Minibinder design against a Carnobacterium putative lipoprotein

The target is a putative lipoprotein from Carnobacterium, possibly just one domain of it.

Target sequence: MKKRIVYSVLVSLAFVLTSCGTPEKKKTAETKTAEANESSQIRIDTPYLPKPGSIKVAGENVAIGDIDFSIKKVSKLDGVNGTKLAFIQYKVTNNTQQKNRPSEFWYRYVRVTQDSNIPLTVGALPFEEKENKNGKLVKKANRFLEKEQTTDGAVLYVLENDSDVKITYLDTDYQEISSQNYSLD

Starting binder sequence: DDDDDDDEEYYMELYRDIKSLAKQIKKSTPSSKPNLLQYAKNMASSLPPEYASEFLKLIDKAQ

Structure prediction before any mutation:
């Protein structure tokens, strides 16, 4: 019986395993609602959605709607199980009307690759590194950032080799806006 | 307490967000799904292993 194998198809194939709810036909219209100002209340299950055309990139500055990221450093760290990690540090400001986790918007609209153009796997720090300054940056990226507040954060990706890291920014239709290469520290 | 990781509250918020994310992944388009899956893996890494395993099974079924 191969049902588990269907789940374990390569990451790329799992993306297209559209079991039921992705065809835009019946439910596509519901996603683009600017849901009256009621959605400006803090509702955890109603994510902030940037409007089309509101994702902008200028150098190291990336606006994802009203959430502003500024890339501060891209470097290499040791990860679990002998892996090497790209460590992307940023400053982020939440100018939306609700609290948001910075990492949600980074992962939704940013793709990180190397020379193969396959999205890099999300990385993890060893246990003993999770409470040092690097681990705390990763934690802050995953905690809620209140409206109008700024914090430092970071994200981690597993490196496949020593090639440059390419950071690609996507619009709300997931089409590339721009990309930048970073050599590793 | 070290980082105000007041673990119980943070953990419960994260776990509830993970369930909401699974619903979003199920309804996602092929173009958005890979990025949502990466966010899901990132959130799961913040959970105790037994809960992360259960959440990842939910994510796999939602794809």
């Amino acid at each position: 019986m191969k049902k588990r194998i269907v789940y374990s198809v390569l990451v790329s194939l799992a993306f297209v395993l559209t079991s039921c709810g992705t065809p835009e036909k019946k439910k596509t219209a519901e996603t683009k609602t600017a849901e009256a100002n009621e959605s400006s209340q803090i509702r955890i299950d109603t994510p902030y959605l940037p409007k089309p055309g509101s994702i902008k990139v200028a150098g190291e500055n990336v606006a994802i709607g009203d959430i502003d990221f500024s890339i501060k450093k891209v470097s290499k760290l040791d990860g679990v199980n002998g892996t090497k990690l790209a460590f992307i540090q940023y400053k982020v400001t939440n100018n939306t009307q609700q609290k948001n986790r910075p990492s949600e918007f980074w992962y939704r609209y940013v793709r990180v690759t190397q020379d193969s153009n396959i999205p890099l796997t999300v990385g993890a720090l060893p246990f003993e590194e999770k409470e040092n300054k690097n681990g705390k940056l990763v934690k802050k990226a995953n905690r809620f950032l209140e409206k109008e507040q700024t914090t430092d954060g970071a994200v981690l990706y597993v490196l496949e080799n020593d090639s440059d890291v390419k950071i690609t920014y996507l619009d709300t239709d997931y089409q590339e806006i721009s990309s930048q290469n970073y050599s590793l520290d | 307490d070290d980082d105000d990781d007041d673990d119980e509250e943070y953990y419960m918020e994260l776990y509830r967000d993970i369930k909401s994310l699974a619903k979003q992944i199920k309804k996602s388009t092929p173009s958005s799904k890979p990025n949502l899956l990466q966010y899901a893996k990132n959130m799961a890494s913040s959970l105790p292993p037994e809960y992360a395993s259960e959440f990842l099974k939910l994510i796999d079924k939602a794809q």

All structures and changes in binding described here are predictions, not measurements.

The first candidate changes the starting binder's Asp3 to Glu and Ser32 to Val. Asp3 has no steady contact, while Ser32, in the second helix, rests against target Tyr174. Together they do essentially nothing to predicted binding, and the starting design remains the current lead. Val32 also rests on Tyr174 and Glu3 stays free, so the neutral result may reflect how little changes at either site.

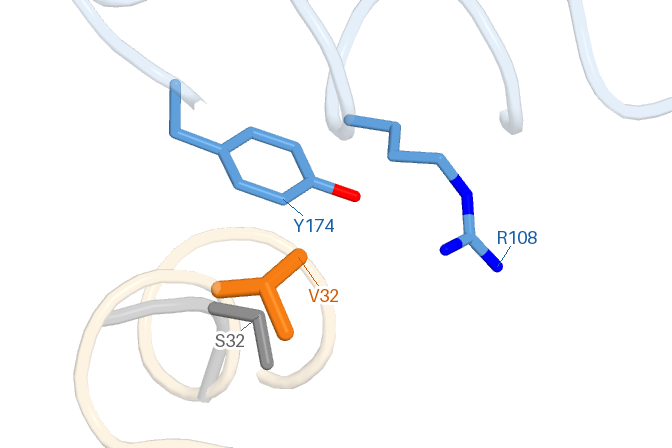
Ser32 to Val near target Arg108 and Tyr174, with the old side chain gray, the new one orange and target residues blue. Dashes in these pictures mark polar contacts in a single prediction; the description keeps to bonds found in a majority of the models.

The next candidate takes the binder's Asp4, which has no lasting contact, to Asn, and Ser32, on target Tyr174, to Asp. This is expected to lower affinity, and neither replacement is kept. Asp32 forms a salt bridge with target Arg108 and a hydrogen bond to Tyr174, but the binder shifts, and its Asn35 and Asn42 lose hydrogen bonds to the target. Those losses may outweigh the new charge pair.

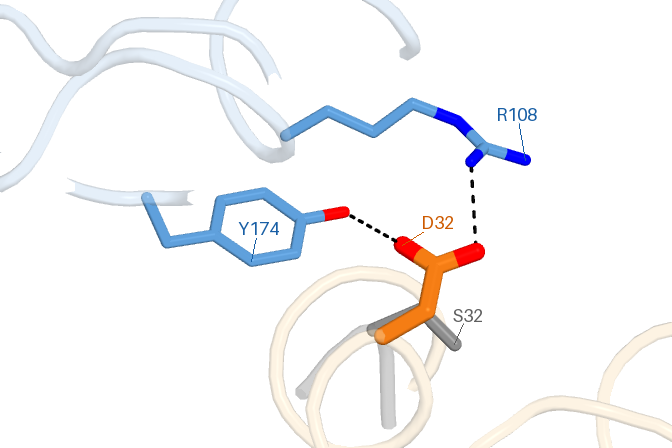
Ser32 to Asp, with target Arg108 and Tyr174.

Asp17 to Thr alters a first-helix residue that forms a salt bridge with target Arg101, and it comes with Ser32 to Pro, beside target Tyr174. The binder's predicted hold is looser, so the lead stands. Thr17 hydrogen bonds to Arg101 but cannot pair with its charge, and Pro32 still touches Tyr174. The missing salt bridge is a plausible cause, though proline may contribute.

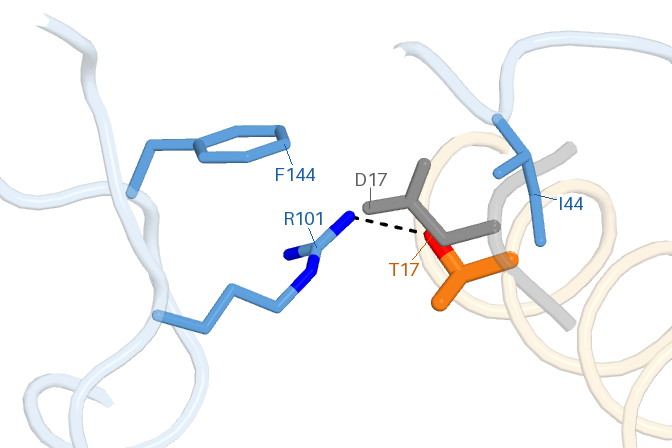
Asp17 to Thr, with target Ile44, Arg101 and Phe144.

Asp3 to Tyr, Arg16 to Gln and Pro34 to Leu all affect binder positions without steady target contacts. Predicted recognition of the target is intact but no better, and the lead is unchanged. Leu34 reaches target Pro119, while binder Gln38 slips off target Tyr107. Gains and losses may roughly cancel.

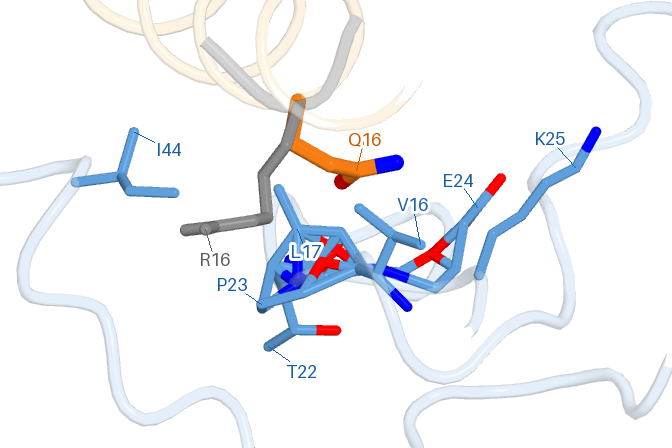
Arg16 to Gln, with target Val16, Leu17, Thr22, Pro23, Glu24, Lys25 and Ile44.

Another candidate pairs Leu14 to Glu with Gln38 to Phe. The binder's Leu14 only grazes target Arg101, whereas Gln38 lies against target Tyr107 and Val122 and hydrogen bonds to the backbone of Leu120. Predicted binding is far worse, and both are dropped. No reliable bound arrangement emerges. Phenylalanine's side chain cannot make that hydrogen bond, but a charge at position 14 could also be harmful.

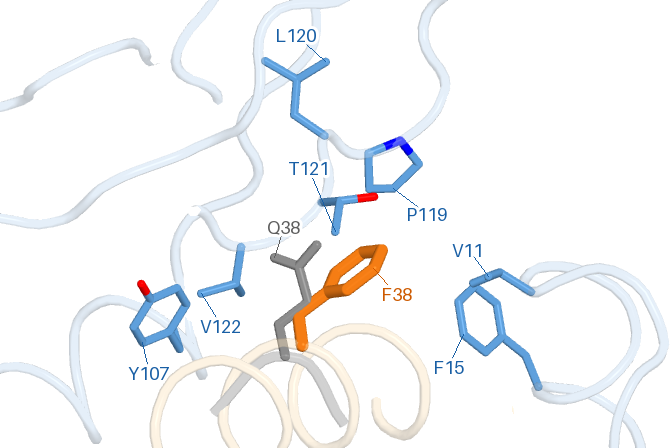
Gln38 to Phe, overlaid on the lead's pose, with target Val11, Phe15, Tyr107 and Pro119 through Val122.

Asp17 to Glu, Lys27 to Pro and Asn42 to Ser come together. In the binder, Asp17 pairs with target Arg101, Lys27 is free, and Asn42 touches target Tyr107 and hydrogen bonds to Ser103 and Asn142. The set sharply reduces predicted binding and is discarded. Glu17 ends up near the like-charged target Glu104, and Ser42 keeps only the Tyr107 contact. Proline could also distort the first helix, so the blame cannot be assigned.

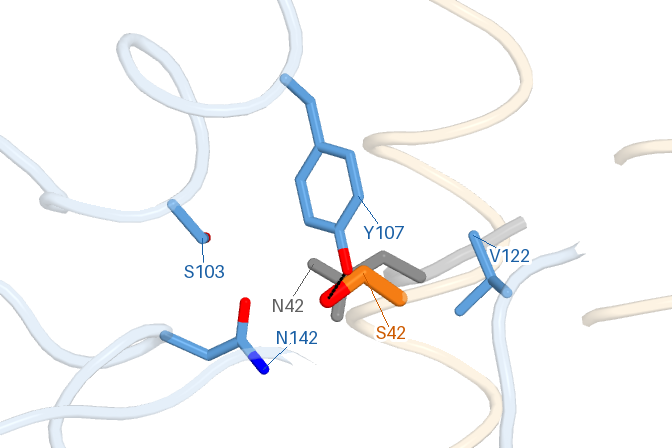
Asn42 to Ser, with target Ser103, Tyr107, Val122 and Asn142.

Tyr39 to Ile and Asn42 to Leu both fall in the binder's second helix. Tyr39 covers target Ser103, Glu104 and Tyr107, and Asn42 bonds to Ser103 and Asn142. The pair is expected to lower affinity greatly and is not kept. The binder's placement becomes uncertain, perhaps because aliphatic side chains supply neither a broad ring nor hydrogen bonds for this partly polar patch.

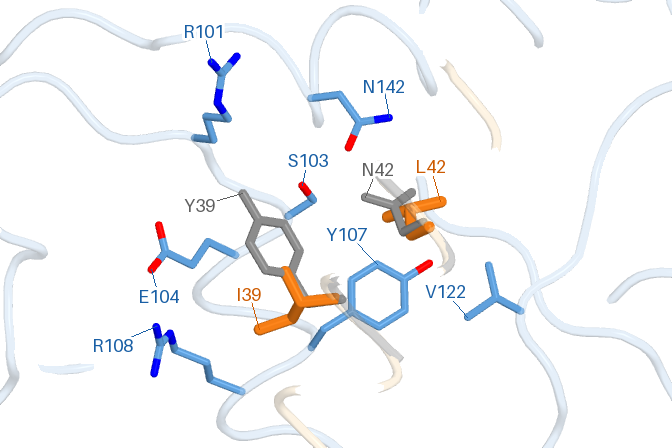
Tyr39 to Ile and Asn42 to Leu, overlaid on the lead's pose, with target Arg101, Ser103, Glu104, Tyr107, Arg108, Val122 and Asn142.

Ser20 to Asn and Lys33 to Val involve binder residues that make no regular contact with the target. The modelled hold is looser, and the lead stays. Neither new residue engages the target, although binder Asn35 loses its bond to the backbone of target Val110. The contacts offer no clear explanation.

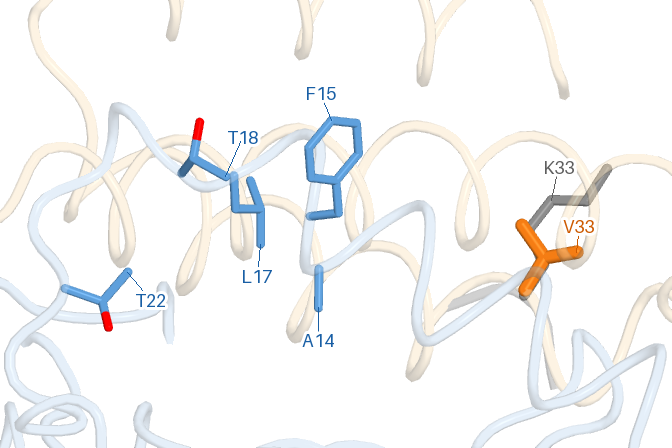
Lys33 to Val, with target Ala14, Phe15, Leu17, Thr18 and Thr22.

The following candidate combines Lys27 to Thr, Ser32 to Phe and Leu37 to Ser. Of these binder residues, only Ser32 steadily touches the target, at Tyr174. Predicted recognition is far poorer, and none is carried forward. There is no dependable pose to inspect. Phenylalanine may crowd the interface, or losing Leu37 may weaken the binder's own fold.

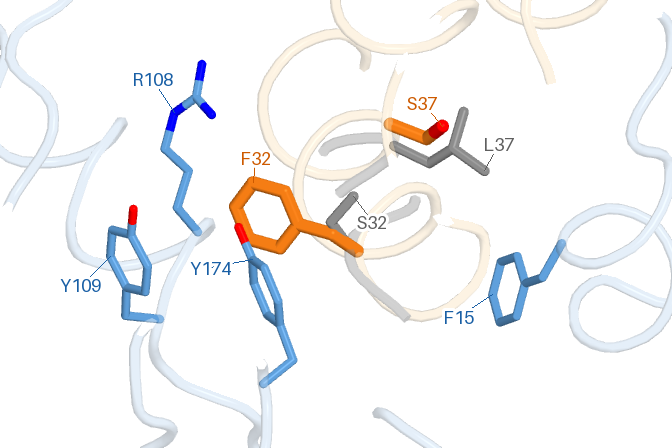
Ser32 to Phe and Leu37 to Ser, overlaid on the lead's pose, with target Phe15, Arg108, Tyr109 and Tyr174.

Thr29 to Leu changes a free loop residue of the binder, and Gln38 to Arg changes the residue contacting target Tyr107, Leu120 and Val122. Binding is predicted to be much worse, leaving the lead in place. The complex has no convincing arrangement. Arginine can donate hydrogen bonds, but it may be too long or too charged for glutamine's site.

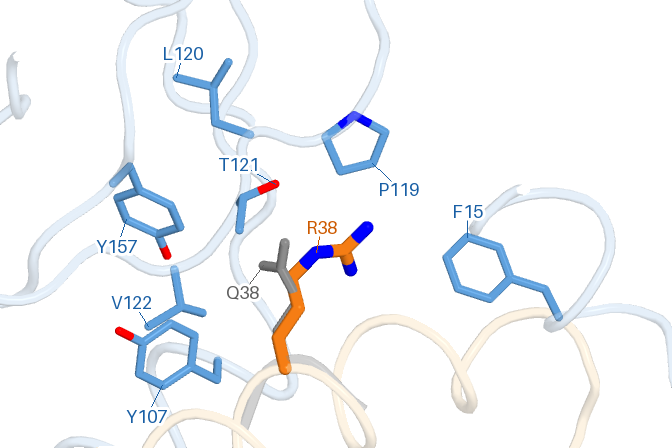
Gln38 to Arg, overlaid on the lead's pose, with target Phe15, Tyr107, Pro119 through Val122 and Tyr157.

Gln38 to Phe, at the same site by target Tyr107 and Val122, now comes with Gln63 to His at the binder's free C-terminus. This greatly reduces predicted binding, and both are set aside. Again no trustworthy pose appears. Three candidates replacing Gln38 fare alike with different companions, which suggests that the glutamine's size and backbone hydrogen bond matter.

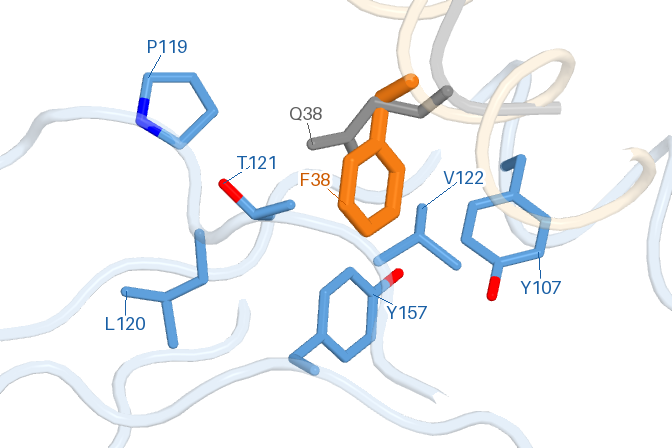
Gln38 to Phe, overlaid on the lead's pose, with target Tyr107, Pro119 through Val122 and Tyr157.

Next are Ser31 to Asn and Lys33 to Ile. The binder's Ser31 brushes target Asp173 and Tyr174, and Lys33 has no steady partner. Affinity is expected to fall, so the lead is retained. Asn31 settles against Tyr174, but binder Asn35 again loses its bond to target Val110. Both valine and isoleucine are beta-branched and may suit this helix less well than Lys33, though neither is tested alone.

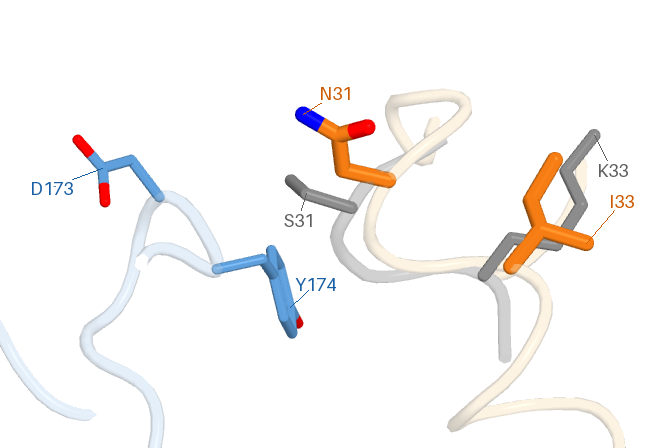
Ser31 to Asn and Lys33 to Ile, with target Asp173 and Tyr174.

Tyr10 to Val and Ser32 to Glu change binder residues lying against target Arg143 and Tyr174, respectively. The predicted hold is tighter, and this candidate becomes the current lead. Both new side chains keep those partners, while a shift brings binder Leu14 onto target Arg101 and takes Gln38 off target Tyr107. Glu32 shows no salt bridge here, and the contacts do not reveal which replacement helps.

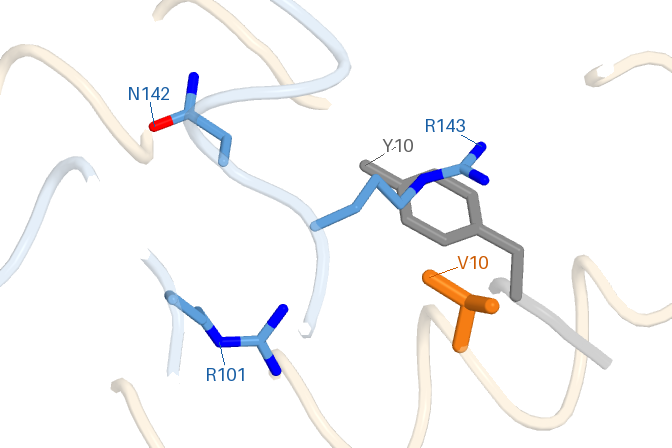
Tyr10 to Val, with target Arg101, Asn142 and Arg143.

On this lead, Asp2 goes to Ser and Asn35 to Met. The binder's Asp2 skims target Lys136, while Asn35 touches target Arg108 and Tyr174 and hydrogen bonds to the backbone of Tyr107, Arg108 and Val110. Predicted recognition is much poorer, and neither is kept. Ser2 is free, and Met35 retains the packing without the hydrogen bonds. A slim, flexible side chain probably offers too little in exchange for them.

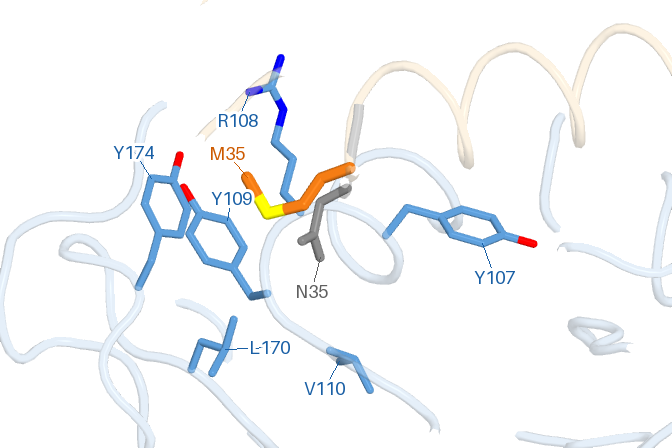
Asn35 to Met, with target Tyr107 through Val110, Leu170 and Tyr174.

Asp2 to Asn is paired with Leu14 to Tyr, at binder positions that skim target Lys136 and lean on target Arg101, respectively. Predicted binding is about the same, so the lead does not change. Tyr14 stays on Arg101 and adds a hydrogen bond to the backbone of target Asn142, with no net benefit. Asn2 loses touch with Lys136, suggesting that the preceding drop owes more to Met35 than to losing Asp2.

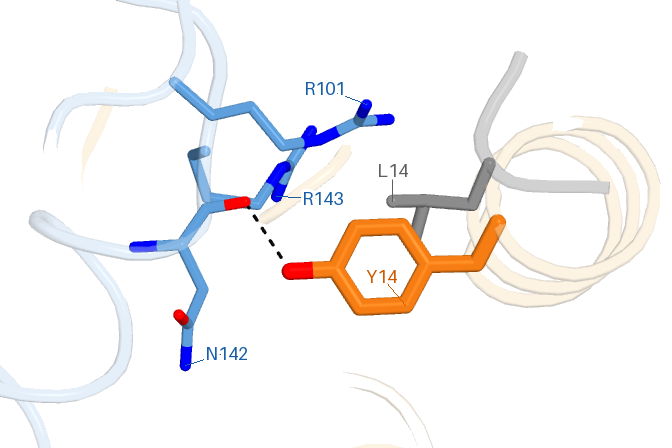
Leu14 to Tyr, with target Arg101, Asn142 and Arg143.

Val10 to Phe, Asn35 to Trp and Lys41 to Gln form the next candidate. The binder's Val10 sits on target Arg143, Asn35 bonds to the target backbone around Arg108, and Lys41 touches target Thr121. The set improves predicted binding, and all three enter the new lead. Phe10 spreads across target Lys139, Asn142 and Arg143, Trp35 lies against Glu104, Tyr107 and Arg108, and Gln41 only grazes Val122. Broad rings pack well on long charged side chains, which may let tryptophan offset the lost backbone bonds where methionine does not. No replacement is isolated, however.

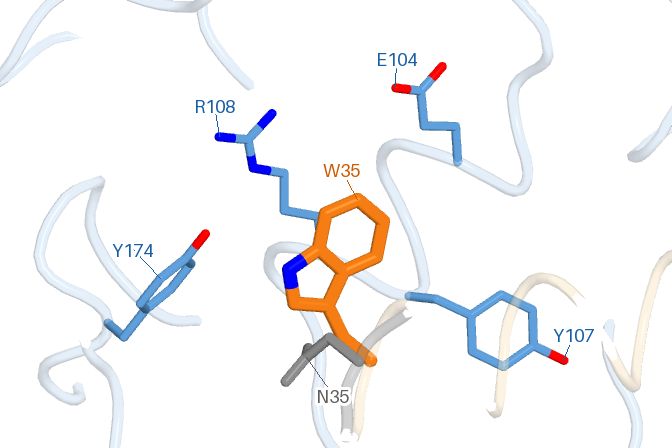
Asn35 to Trp, with target Glu104, Tyr107, Arg108 and Tyr174.

Asn42 to Ser is tried with Ala52 to Glu. The binder's Asn42 now hydrogen bonds to target Tyr107 and Asn142, and Ala52, in the third helix, has no steady contact. The pair is expected to raise affinity and is carried into the lead. Ser42 preserves those bonds, Glu52 forms a salt bridge with target Lys130, and binder Glu32 engages target Arg108 and Tyr174. The added charge pairs are a likely reason. Ser42 also appears in an earlier, much weaker candidate, so its companions or the changed surroundings seem to matter.

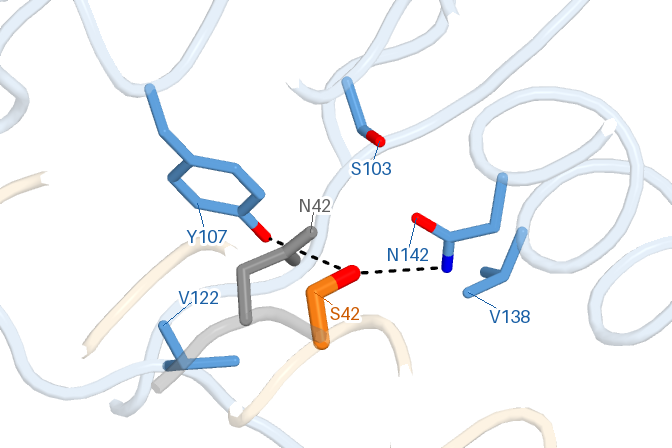
Asn42 to Ser, with target Ser103, Tyr107, Val122, Val138 and Asn142.

Pro34 to Met, Trp35 to Tyr and Tyr39 to Lys all lie in the binder's second helix. Pro34 is free, while Trp35 and Tyr39 together cover target Arg101, Ser103, Glu104, Tyr107 and Arg108. The predicted hold is far looser, and none is adopted. Met34 reaches target Pro119, Tyr35 hydrogen bonds to Arg108 but leaves Glu104, and Lys39 contacts only Glu104, through a salt bridge. Binder Glu32 also loses its polar bonds. The new interactions apparently cannot make up for the reduced aromatic coverage.

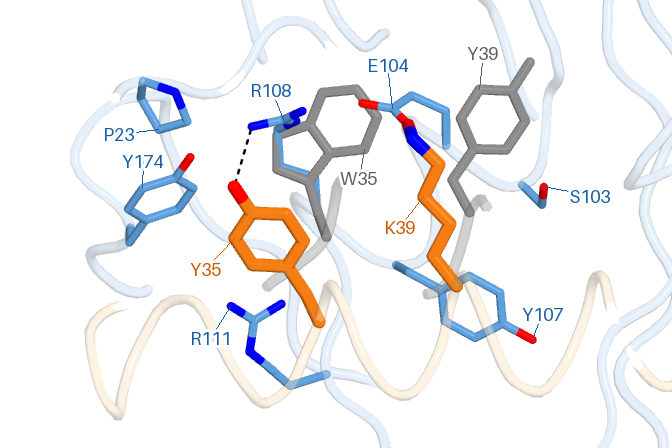
Trp35 to Tyr and Tyr39 to Lys, with target Pro23, Ser103, Glu104, Tyr107, Arg108, Arg111 and Tyr174.

The best design overall carries Tyr10 to Phe, Ser32 to Glu, Asn35 to Trp, Lys41 to Gln, Asn42 to Ser and Ala52 to Glu. It is predicted to bind far better than the starting design, with a confidently modelled interface.

Final binder sequence: DDDDDDDEEFYMELYRDIKSLAKQIKKSTPSEKPWLLQYAQSMASSLPPEYESEFLKLIDKAQ

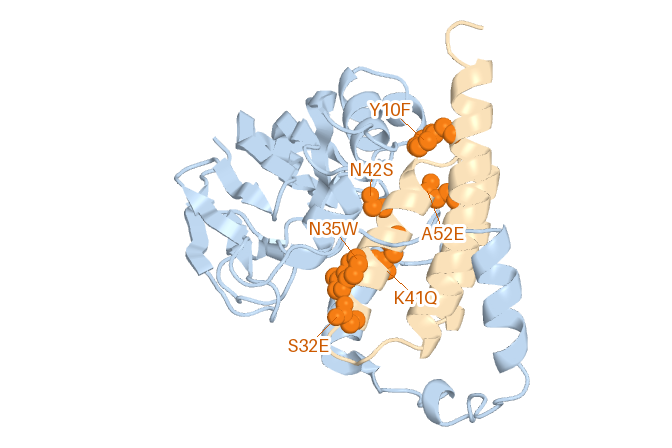
The whole final complex, with the target pale blue, the binder pale orange and side chains that differ from the start as orange spheres.

The predictions favor a binder whose second helix covers the target surface around Tyr107. That means large aromatics at binder positions 35 and 39, glutamine at 38 to bond with the backbone of target Leu120, and a small polar residue at 42 to reach target Asn142. Phenylalanine at binder position 10 fits against target Lys139, Asn142 and Arg143. Around this center, acidic side chains meet the target's positive charges: binder Asp7 pairs with Lys139 and Arg143, Glu13 and Asp17 with Arg101, Glu32 with Arg108, and Glu52 with Lys130.

Since every candidate changes several residues, the warnings are inferences too. The predictions disfavor phenylalanine or arginine at binder position 38, methionine at 35, loss of the ring at 39, replacement of Asp17 and beta-branched residues at 33. They favor adding a salt bridge or hydrogen bond only where the central contacts survive it.